# Designing a minibinder against SCO1/SenC

The target is the electron transport protein SCO1/SenC from Leptonema illini, or possibly one domain of it. Its site combines an extended segment near the N-terminus with a largely hydrophobic strand surface and a helix near the C-terminus.

Target sequence: MVRSRLIILISLAMLSFTACKKETAPQRSVHSWNMTSLVDETGAAVALKSIERPKVVFFGYSHCPDMCPAALSQLAKAVKILGRDGNRITPVFISLDPSRDTPETLSAYRDQFDERKLRAFTGDRDQIDRLAKDFGVMYKQSENAAVGYGIDHTGFYYLLNDGDGLLLALPVGLSAVELAEQLRETLL

Starting 65-residue minibinder: MKYKFKKITKEELKEKNPEAFEKFLEFKKDPDYVYYIIETDDHIYIFRIKKDGKPIIYELEKVEQ

Here is the predicted structure of the unmutated complex.
Amino acid sequence: MVRSRLIILISLAMLSFTACKKETAPQRSVHSWNMTSLVDETGAAVALKSIERPKVVFFGYSHCPDMCPAALSQLAKAVKILGRDGNRITPVFISLDPSRDTPETLSAYRDQFDERKLRAFTGDRDQIDRLAKDFGVMYKQSENAAVGYGIDHTGFYYLLNDGDGLLLALPVGLSAVELAEQLRETLL
Amino acid sequence: MKYKFKKITKEELKEKNPEAFEKFLEFKKDPDYVYYIIETDDHIYIFRIKKDGKPIIYELEKVEQ
């Protein structure tokens, strides 16, 4: 008798908790995420939808002089602050400059930051452009004698759920502690 | 670039930046937005909806080295 009442209460709680919240606050979807395959730092073709864990996505390029390295370094620190929970999040770098960012270039770029968890992607320019547009990433080619192209004044981390749901964007420049707290609150 | 990051109330936003406050009211009404970002000369305001459906306002103040 007691077991039957407990099972009913648990089932009701799970139904209420799950169904009502999602209908009232739809998440923005990055539709191209599920349709895009890119080339990772090993040279393997990867369907982005195969990344099943929550994601932190950063758009950049390996020739970026300071913002991209700072952003990736801070992200690595934030993931380390999360401890074991950091394994539940996939850091993702997507190149905006596939003509210069080869798989080999991205592999070497990853190693500069000692970011063994970071997934790095290059690939077809048209696919990258569609993906960036769906994220709302704006960029413009500009002359830069030292490096390359950059259009985003602030640069952003894009926080995706375990699918294609874009939950939040955070500018580069948070402390590693603040970034880690936002990752925990948003993705975990 | 570095930021001081804090959560603020809608009353604080209205006092600090009335135009951003009007955008916050629009954001709350539009179910297509999960977050919204406003960049000014000195601040970034981020509006978001938490998992429990409650809106949050972040204020990021630029801190120069």

Every structure and binding outcome here comes from computation, not experiment. Mutations are in the binder, as are all residues not marked as the target's. Each mutant is made from, and compared with, the working design, the best so far.

## Strand 2 and nearby loops

How would you characterise the predicted effect of p.Asn17Asp + p.Tyr33Leu + p.Tyr35Phe on binding? Asn17 and Tyr33 lack stable contacts, while Tyr35 lies against target Leu166 to Ala169.

Prediction: Favourable; modelled binding improves greatly, and this becomes the working design. Asp17 and Glu19 form salt bridges with target Lys22, and Leu33 meets target Pro26 and Arg28. Phe35 keeps the hydrophobic patch and, like Val34, gains backbone pairing with target Gln27. Better strand pairing may explain the gain, though no mutation is isolated.

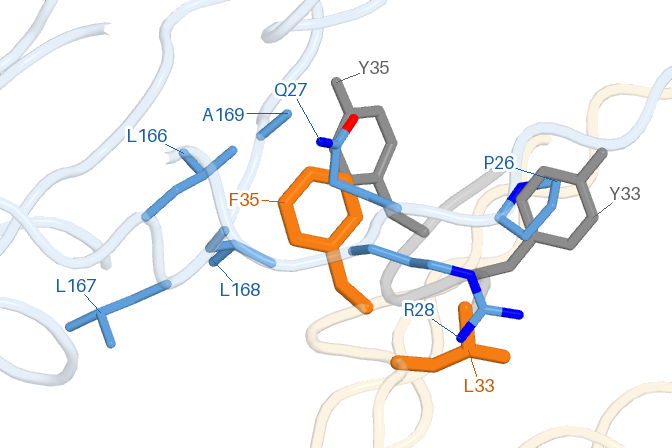
p.Tyr35Phe and p.Tyr33Leu (old side chains gray, new orange) beside target Pro26 to Arg28 and Leu166 to Ala169 (blue). Here and below, any dashes link polar atoms that lie close in one sampled model; a bond that most other predictions lack is treated as absent in the text.

## Strand 1 and the target helix

Is predicted binding better after p.Phe5Ile, or not? Phe5 rests on target Leu174, Glu178 and Gln182.

Prediction: Better, yes, and the mutation is carried forward. Ile5 keeps those partners and adds a hydrogen bond from its backbone to target Glu178. A smaller, β-branched side chain probably suits the strand and lets it approach more closely.

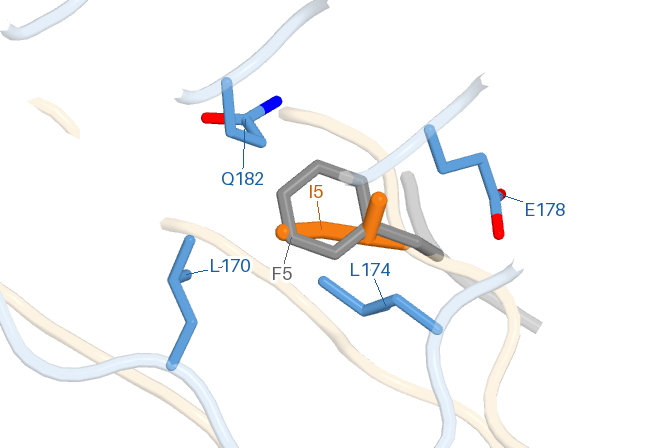
p.Phe5Ile beside target Leu174, Glu178 and Gln182.

## Along the target's extended segment

Is p.Asp32Glu + p.Val34Asn + p.Glu39Asp expected to render the binder less effective? Asp32 forms a salt bridge with target Arg28. Val34 touches target Arg28, Ser29 and Leu167, and the backbones of Val34 and Glu39 pair with target Gln27 and Glu23, respectively.

Prediction: Yes, less effective, so the working design stands. Glu32 trades its salt bridge for backbone pairing, Asn34 bonds to the backbone of target Leu166 instead of Gln27, and Asp39 pairs with target Lys22. This rearranged pairing may fit less well.

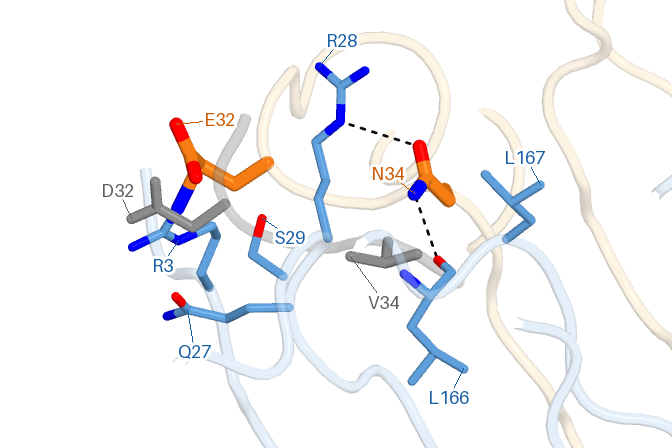
p.Val34Asn and p.Asp32Glu near target Gln27, Arg28, Leu166 and Leu167.

What affinity change is expected for p.Phe21Tyr + p.Tyr36His + p.Ile38Val? Phe21 has no lasting contact, Tyr36 covers target Thr24 and Pro26, and Ile38 touches target Lys22.

Prediction: None to speak of, and nothing is kept. His36 retains target Pro26, while Tyr21 and Val38 have no stable partners. The salt bridges to target Lys22 disappear, suggesting that they are dispensable.

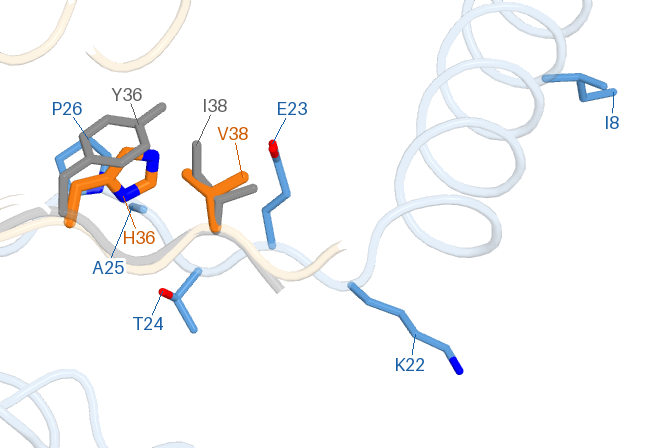
p.Tyr36His and p.Ile38Val along target Lys22 to Pro26.

Would you categorise p.Glu39Asp as predicted to enhance affinity, reduce it or be neutral? Glu39 pairs with the backbone of target Glu23.

Prediction: Affinity-neutral, and not adopted. Asp39 preserves the pairing, which plausibly matters more than its closeness to the like charge of target Glu23.

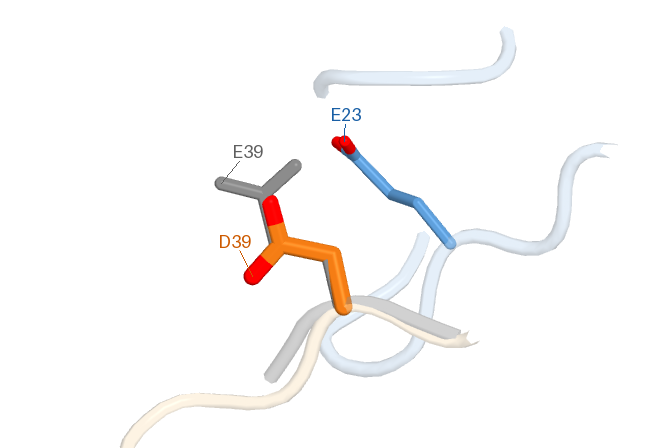
p.Glu39Asp beside target Glu23.

Is the p.Tyr36His mutant predicted to be a stronger binder? Tyr36 sits against target Thr24 and Pro26.

Prediction: No, it is modelled to bind about as well, and Tyr36 stays. His36 touches target Pro26 and bonds to the backbone of target Thr24. Lys23 gains a salt bridge to target Glu23. These contacts may offset the lost bridges to target Lys22 and lost pairing with target Ala25.

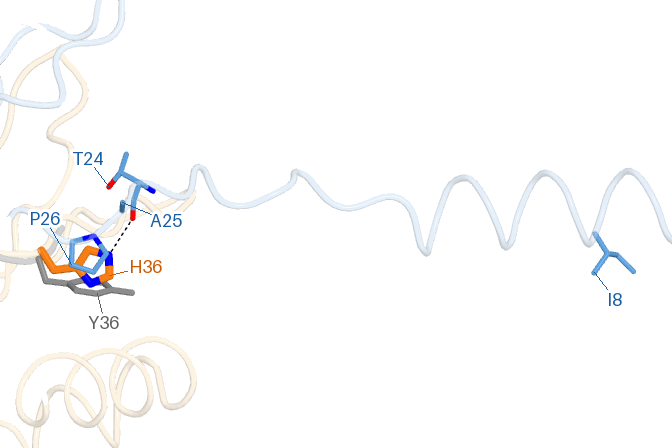
p.Tyr36His beside target Thr24, Ala25 and Pro26.

## The sheet, helix 2 and flanking loops

How would you characterise the computed effect of p.Lys23Trp + p.Val34Ala + p.Tyr58Leu? Lys23 has no regular partner, Val34 contacts target Gln27 to Ser29 and Leu167, and Tyr58 leans on target Leu168.

Prediction: Unfavourable; modelled binding suffers greatly, and the mutant is dropped. The binder shifts, Ala34 loses backbone pairing, Leu58 only grazes target Gln182, and Trp23 finds no partner. Smaller side chains at 34 and 58 may leave the interface underpacked.

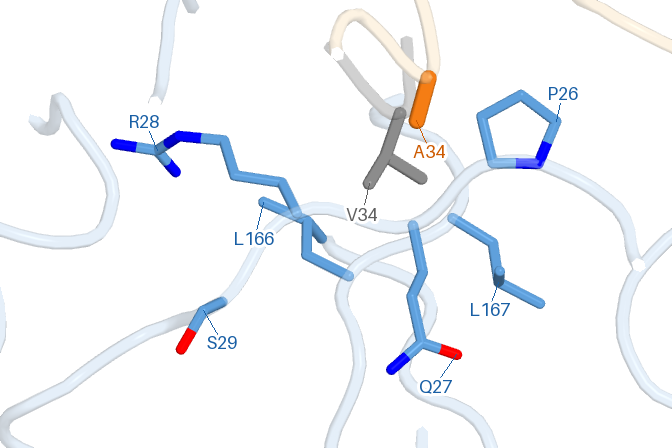
p.Val34Ala near target Gln27 to Ser29 and Leu167.

Is modelled binding better after p.Asp41Glu, or not? Asp41 just brushes target Lys21.

Prediction: Not better; essentially unchanged, so Asp41 stays. Glu41 makes no persistent contact, suggesting that this loop position is peripheral.

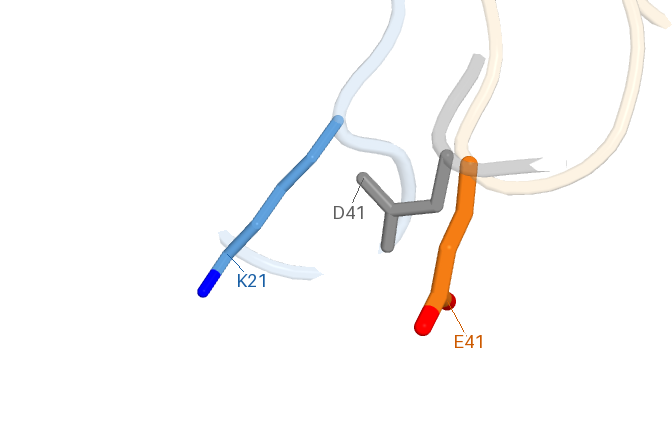
p.Asp41Glu near target Lys21.

Does p.Glu19Arg + p.Asp41Glu + p.Leu60Thr render the binder less effective in the model? Glu19 forms a salt bridge with target Lys22, Asp41 skims target Lys21, and Leu60 rests on target Pro171.

Prediction: Yes, far less effective, and it is set aside. Arg19 only grazes target Ala19, Glu41 and Thr60 keep the old partners, and the bridge from Asp30 to target Arg28 is lost. Since p.Asp41Glu alone is neutral, the likelier causes are charge reversal near a target lysine or polar threonine against proline.

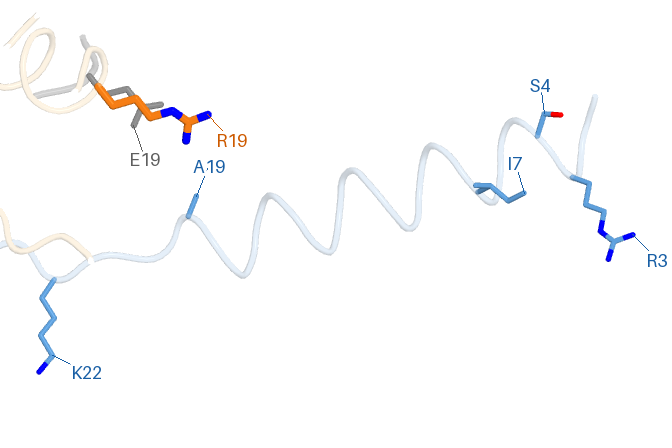
p.Glu19Arg near target Ala19 and Lys22.

What is the expected affinity change for p.Ala20Val + p.Val34Thr + p.Ile38Val? Ala20 lacks stable contacts, Val34 spans target Gln27 to Ser29 and Leu167, and Ile38 meets target Lys22.

Prediction: A large decrease, so the working design stands. The binder moves, and Thr34 exchanges valine's contacts for a hydrogen bond to the backbone of target Leu166. Val20 and Val38 hold no contact. Polarity at 34 may be unwelcome, but it is not tested alone.

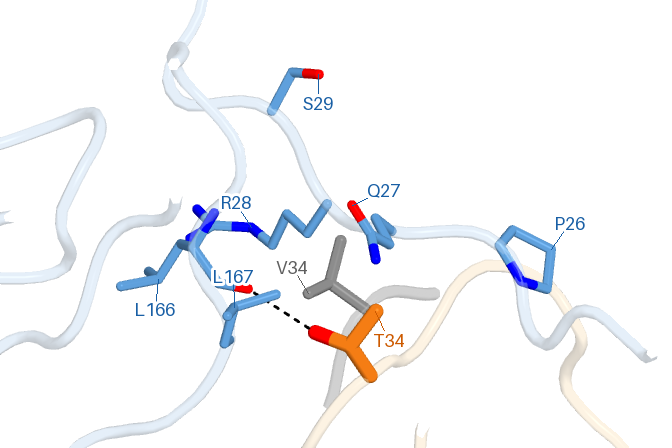
p.Val34Thr near target Gln27, Leu166 and Leu167.

Is p.Asp30Thr predicted to be affinity-enhancing, affinity-reducing or affinity-neutral? Asp30 forms a salt bridge with target Arg28.

Prediction: Strongly affinity-reducing, so Asp30 stays. Thr30 has no stable partner, the binder shifts, and Leu33 also loses target Arg28. The carboxylate probably holds that arginine in place for neighbouring contacts.

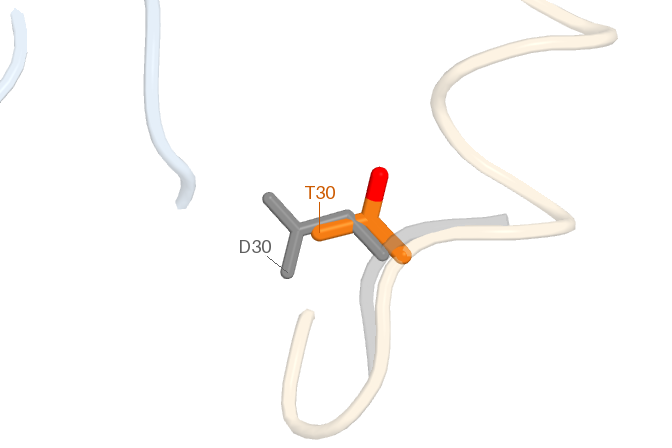
p.Asp30Thr, with the old binder overlaid on the new pose and no target residue close enough to draw.

Is p.Asp32Lys + p.Tyr36Phe + p.Glu39Gln expected to give a stronger binder? Asp32 bridges to target Arg28, Tyr36 covers target Thr24 and Pro26, and Glu39 pairs with target Glu23.

Prediction: No, a much weaker one, which is discarded. Phe36 keeps its packing, but Lys32 and Gln39 make only glancing contacts. Repulsion from target Arg28 and lost backbone pairing could both contribute.

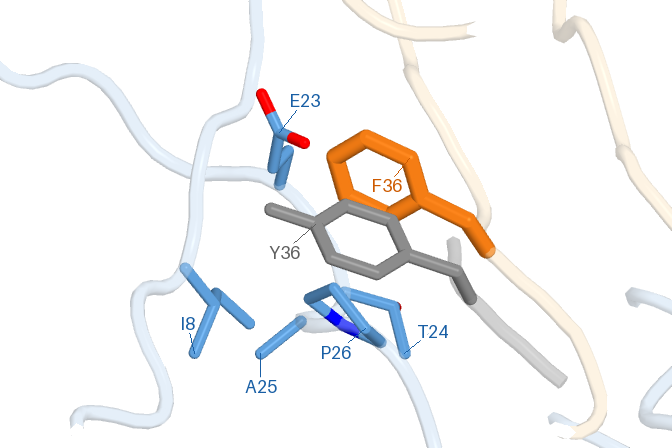
p.Tyr36Phe beside target Thr24 and Pro26.

## Strands 2 and 3

How would you characterise the predicted effect of p.Ile38Val + p.Glu39Asp + p.Ile44Met? Ile38 touches target Lys22, Glu39 pairs with target Glu23, and Ile44 sits on target Pro171.

Prediction: Favourable; computed binding improves, and all three mutations join the working design. Val38 and Asp39 keep their partners, while Met44 reaches target Phe156 as well as Pro171. Flexible methionine may fill this hydrophobic surface better. That fits the neutrality of p.Glu39Asp alone, though no mutant isolates Met44.

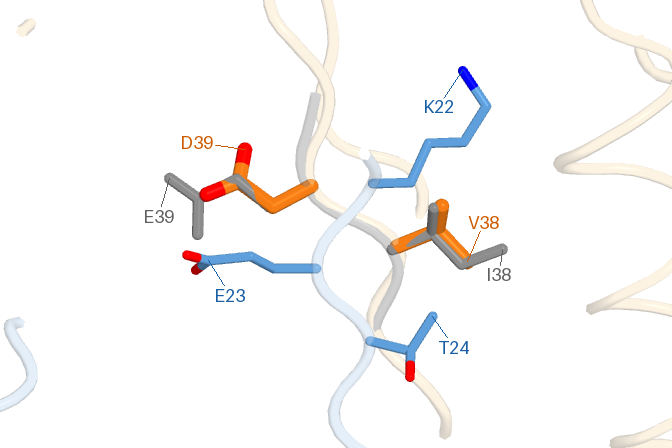
p.Glu39Asp and p.Ile38Val beside target Lys22, Glu23 and Thr24.

## Helix 2

Is predicted binding better after p.Ala20Trp, or not? Ala20 now lightly brushes target Lys22.

Prediction: It is worse, so Ala20 stays. Trp20 lies against target Lys21 and Glu23, while Asp17 and Glu19 lose target Lys22. Losing those bridges is tolerated elsewhere, so the contacts do not fully explain the decline.

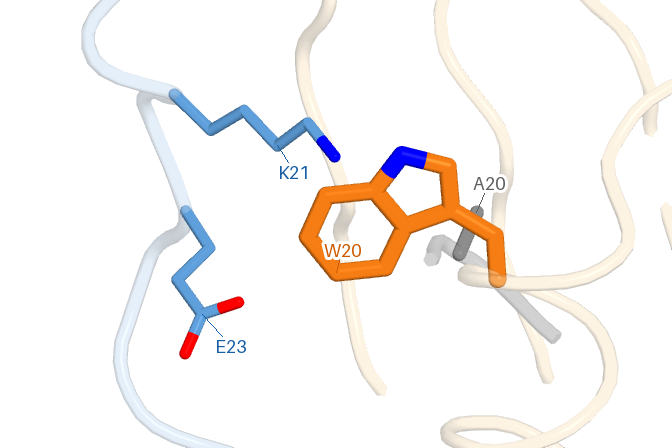
p.Ala20Trp beside target Lys21 and Glu23.

## Across the sheet and the loop before strand 2

Is p.Ile5Thr + p.Asp30Trp + p.Asp32Gln predicted to make the binder less effective? Ile5 contacts target Leu174, Glu178 and Gln182, Asp30 bridges to target Arg28, and Asp32 now only skims target Gln27 to Ser29.

Prediction: Yes, far less effective, and it is not kept. The binder repositions, Thr5 retains only its backbone bond, and Trp30 and Gln32 lack lasting contacts. Losing Asp30 could suffice, with lost packing at position 5 perhaps adding to the cost.

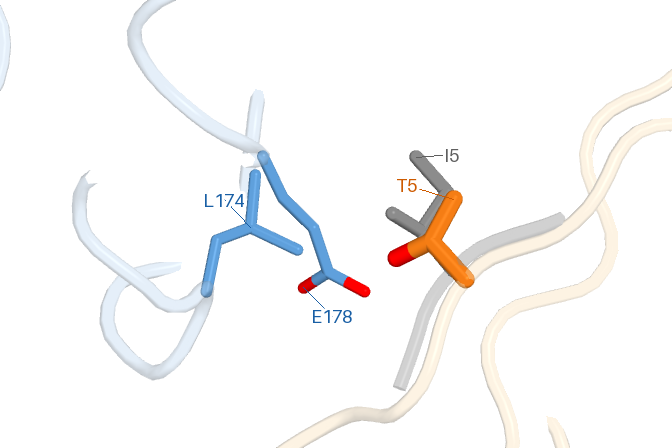
p.Ile5Thr near target Leu174 and Glu178, with the old binder overlaid on the new pose.

What affinity change is expected for p.Ile5Leu + p.Ala20Val + p.Val34Asn? Ile5 meets target Leu174, Glu178 and Gln182, Ala20 grazes target Lys22, and Val34 contacts target Gln27 to Ser29 and Leu167.

Prediction: A decrease, leaving the working design unchanged. The Leu5 side chain packs only against target Leu174, Val20 touches target Lys21, and Asn34 again bonds to target Leu166 instead of Gln27. Reduced packing and lost pairing are both plausible causes.

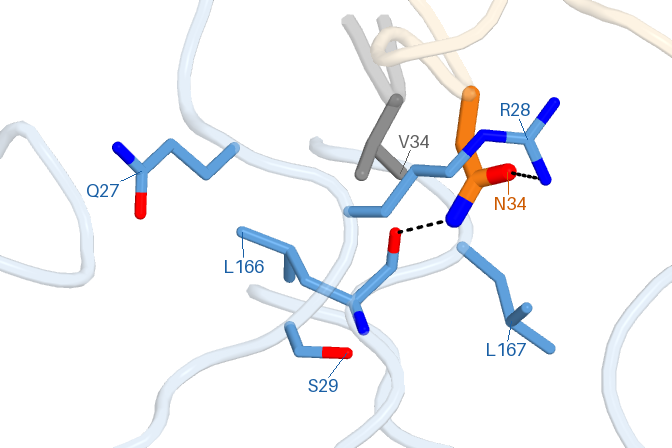
p.Val34Asn near target Gln27, Arg28, Leu166 and Leu167.

Is p.Glu19Asp + p.Asp30Tyr + p.Leu33Asp expected to enhance affinity, reduce it or be neutral? Glu19 bridges to target Lys22 and Asp30 to target Arg28, while Leu33 covers target Pro26 and Arg28.

Prediction: Strongly affinity-reducing, and not adopted. Asp19 and Tyr30 disengage, Asp33 lands against target Leu167 as the binder shifts, and Val34 loses backbone pairing. The missing acid at 30 is again suspect, as is charge against a hydrophobic surface.

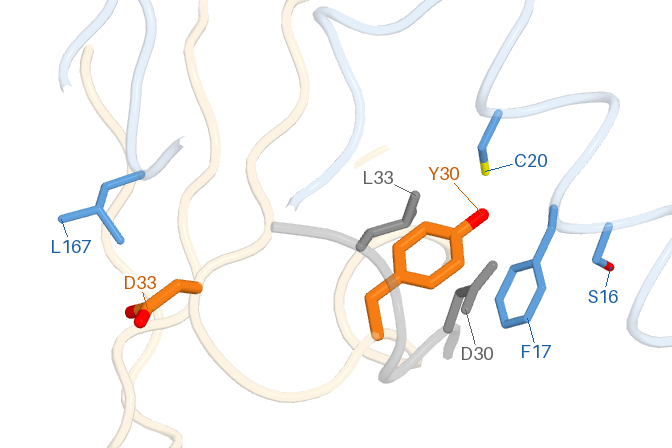
p.Leu33Asp and p.Asp30Tyr near target Phe17, Cys20 and Leu167, with the old binder overlaid on the new pose.

Is the p.Phe35Tyr + p.Arg48Glu + p.Leu60Phe mutant a stronger binder in the model? Phe35 contacts target Gln27 and Leu166 to Ala169, Arg48 touches target Leu168, and Leu60 meets target Pro171.

Prediction: No, it is computed to be far weaker and is dropped. The binder shifts and Tyr35 loses target Gln27, although Glu48 keeps its partner and Phe60 adds target Leu174. The added hydroxyl, reversed charge or extra bulk could each be responsible.

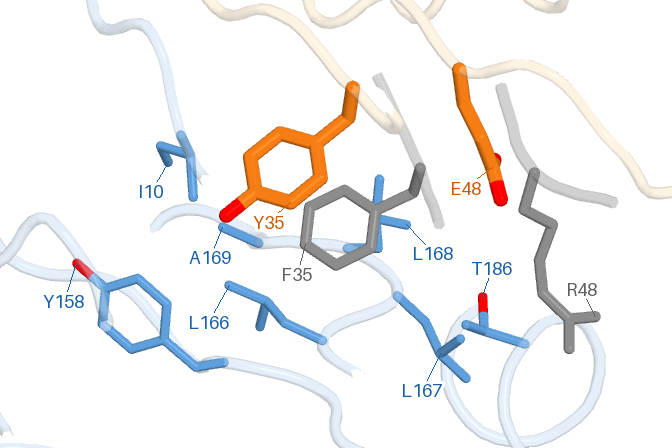
p.Phe35Tyr and p.Arg48Glu near target Leu166 to Ala169 and Thr186.

## The whole interface

The best design carries p.Phe5Ile + p.Asn17Asp + p.Tyr33Leu + p.Tyr35Phe + p.Ile38Val + p.Glu39Asp + p.Ile44Met. Its interface is confidently modelled, and its predicted binding is far better than the starting design's.

Final sequence: MKYKIKKITKEELKEKDPEAFEKFLEFKKDPDLVFYIVDTDDHMYIFRIKKDGKPIIYELEKVEQ

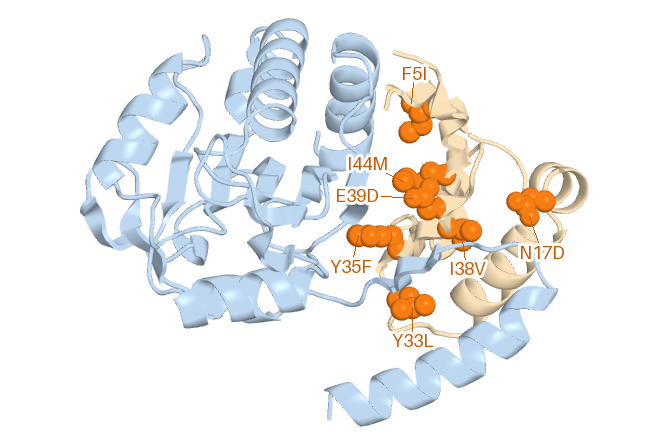
The final complex, with the target pale blue, the binder pale orange and side chains that differ from the start as orange spheres.

The predictions favour a binder whose strand 2 pairs with the backbone of target Glu23, Ala25 and Gln27, with nonpolar Leu33, Val34 and Phe35 linking that segment to target Leu166 to Ala169. They also favour an acid at 30 facing target Arg28 and isoleucine at 5 against target Leu174 and the adjoining helix. Hydrophobic Met44 and Leu60 join Tyr3 around target Pro171, though support for those two, as for positions 33 to 35, comes only from combined mutations.

Conservative changes at 36, 39 and 41 are tolerated, and the salt bridges to target Lys22 appear optional. The predictions argue against removing the charge at 30 or placing tryptophan at 20 and, less directly, against shrinking Val34, adding polarity at 5, 33 to 35 or 60, or putting positive charge near target Lys22 and Arg28.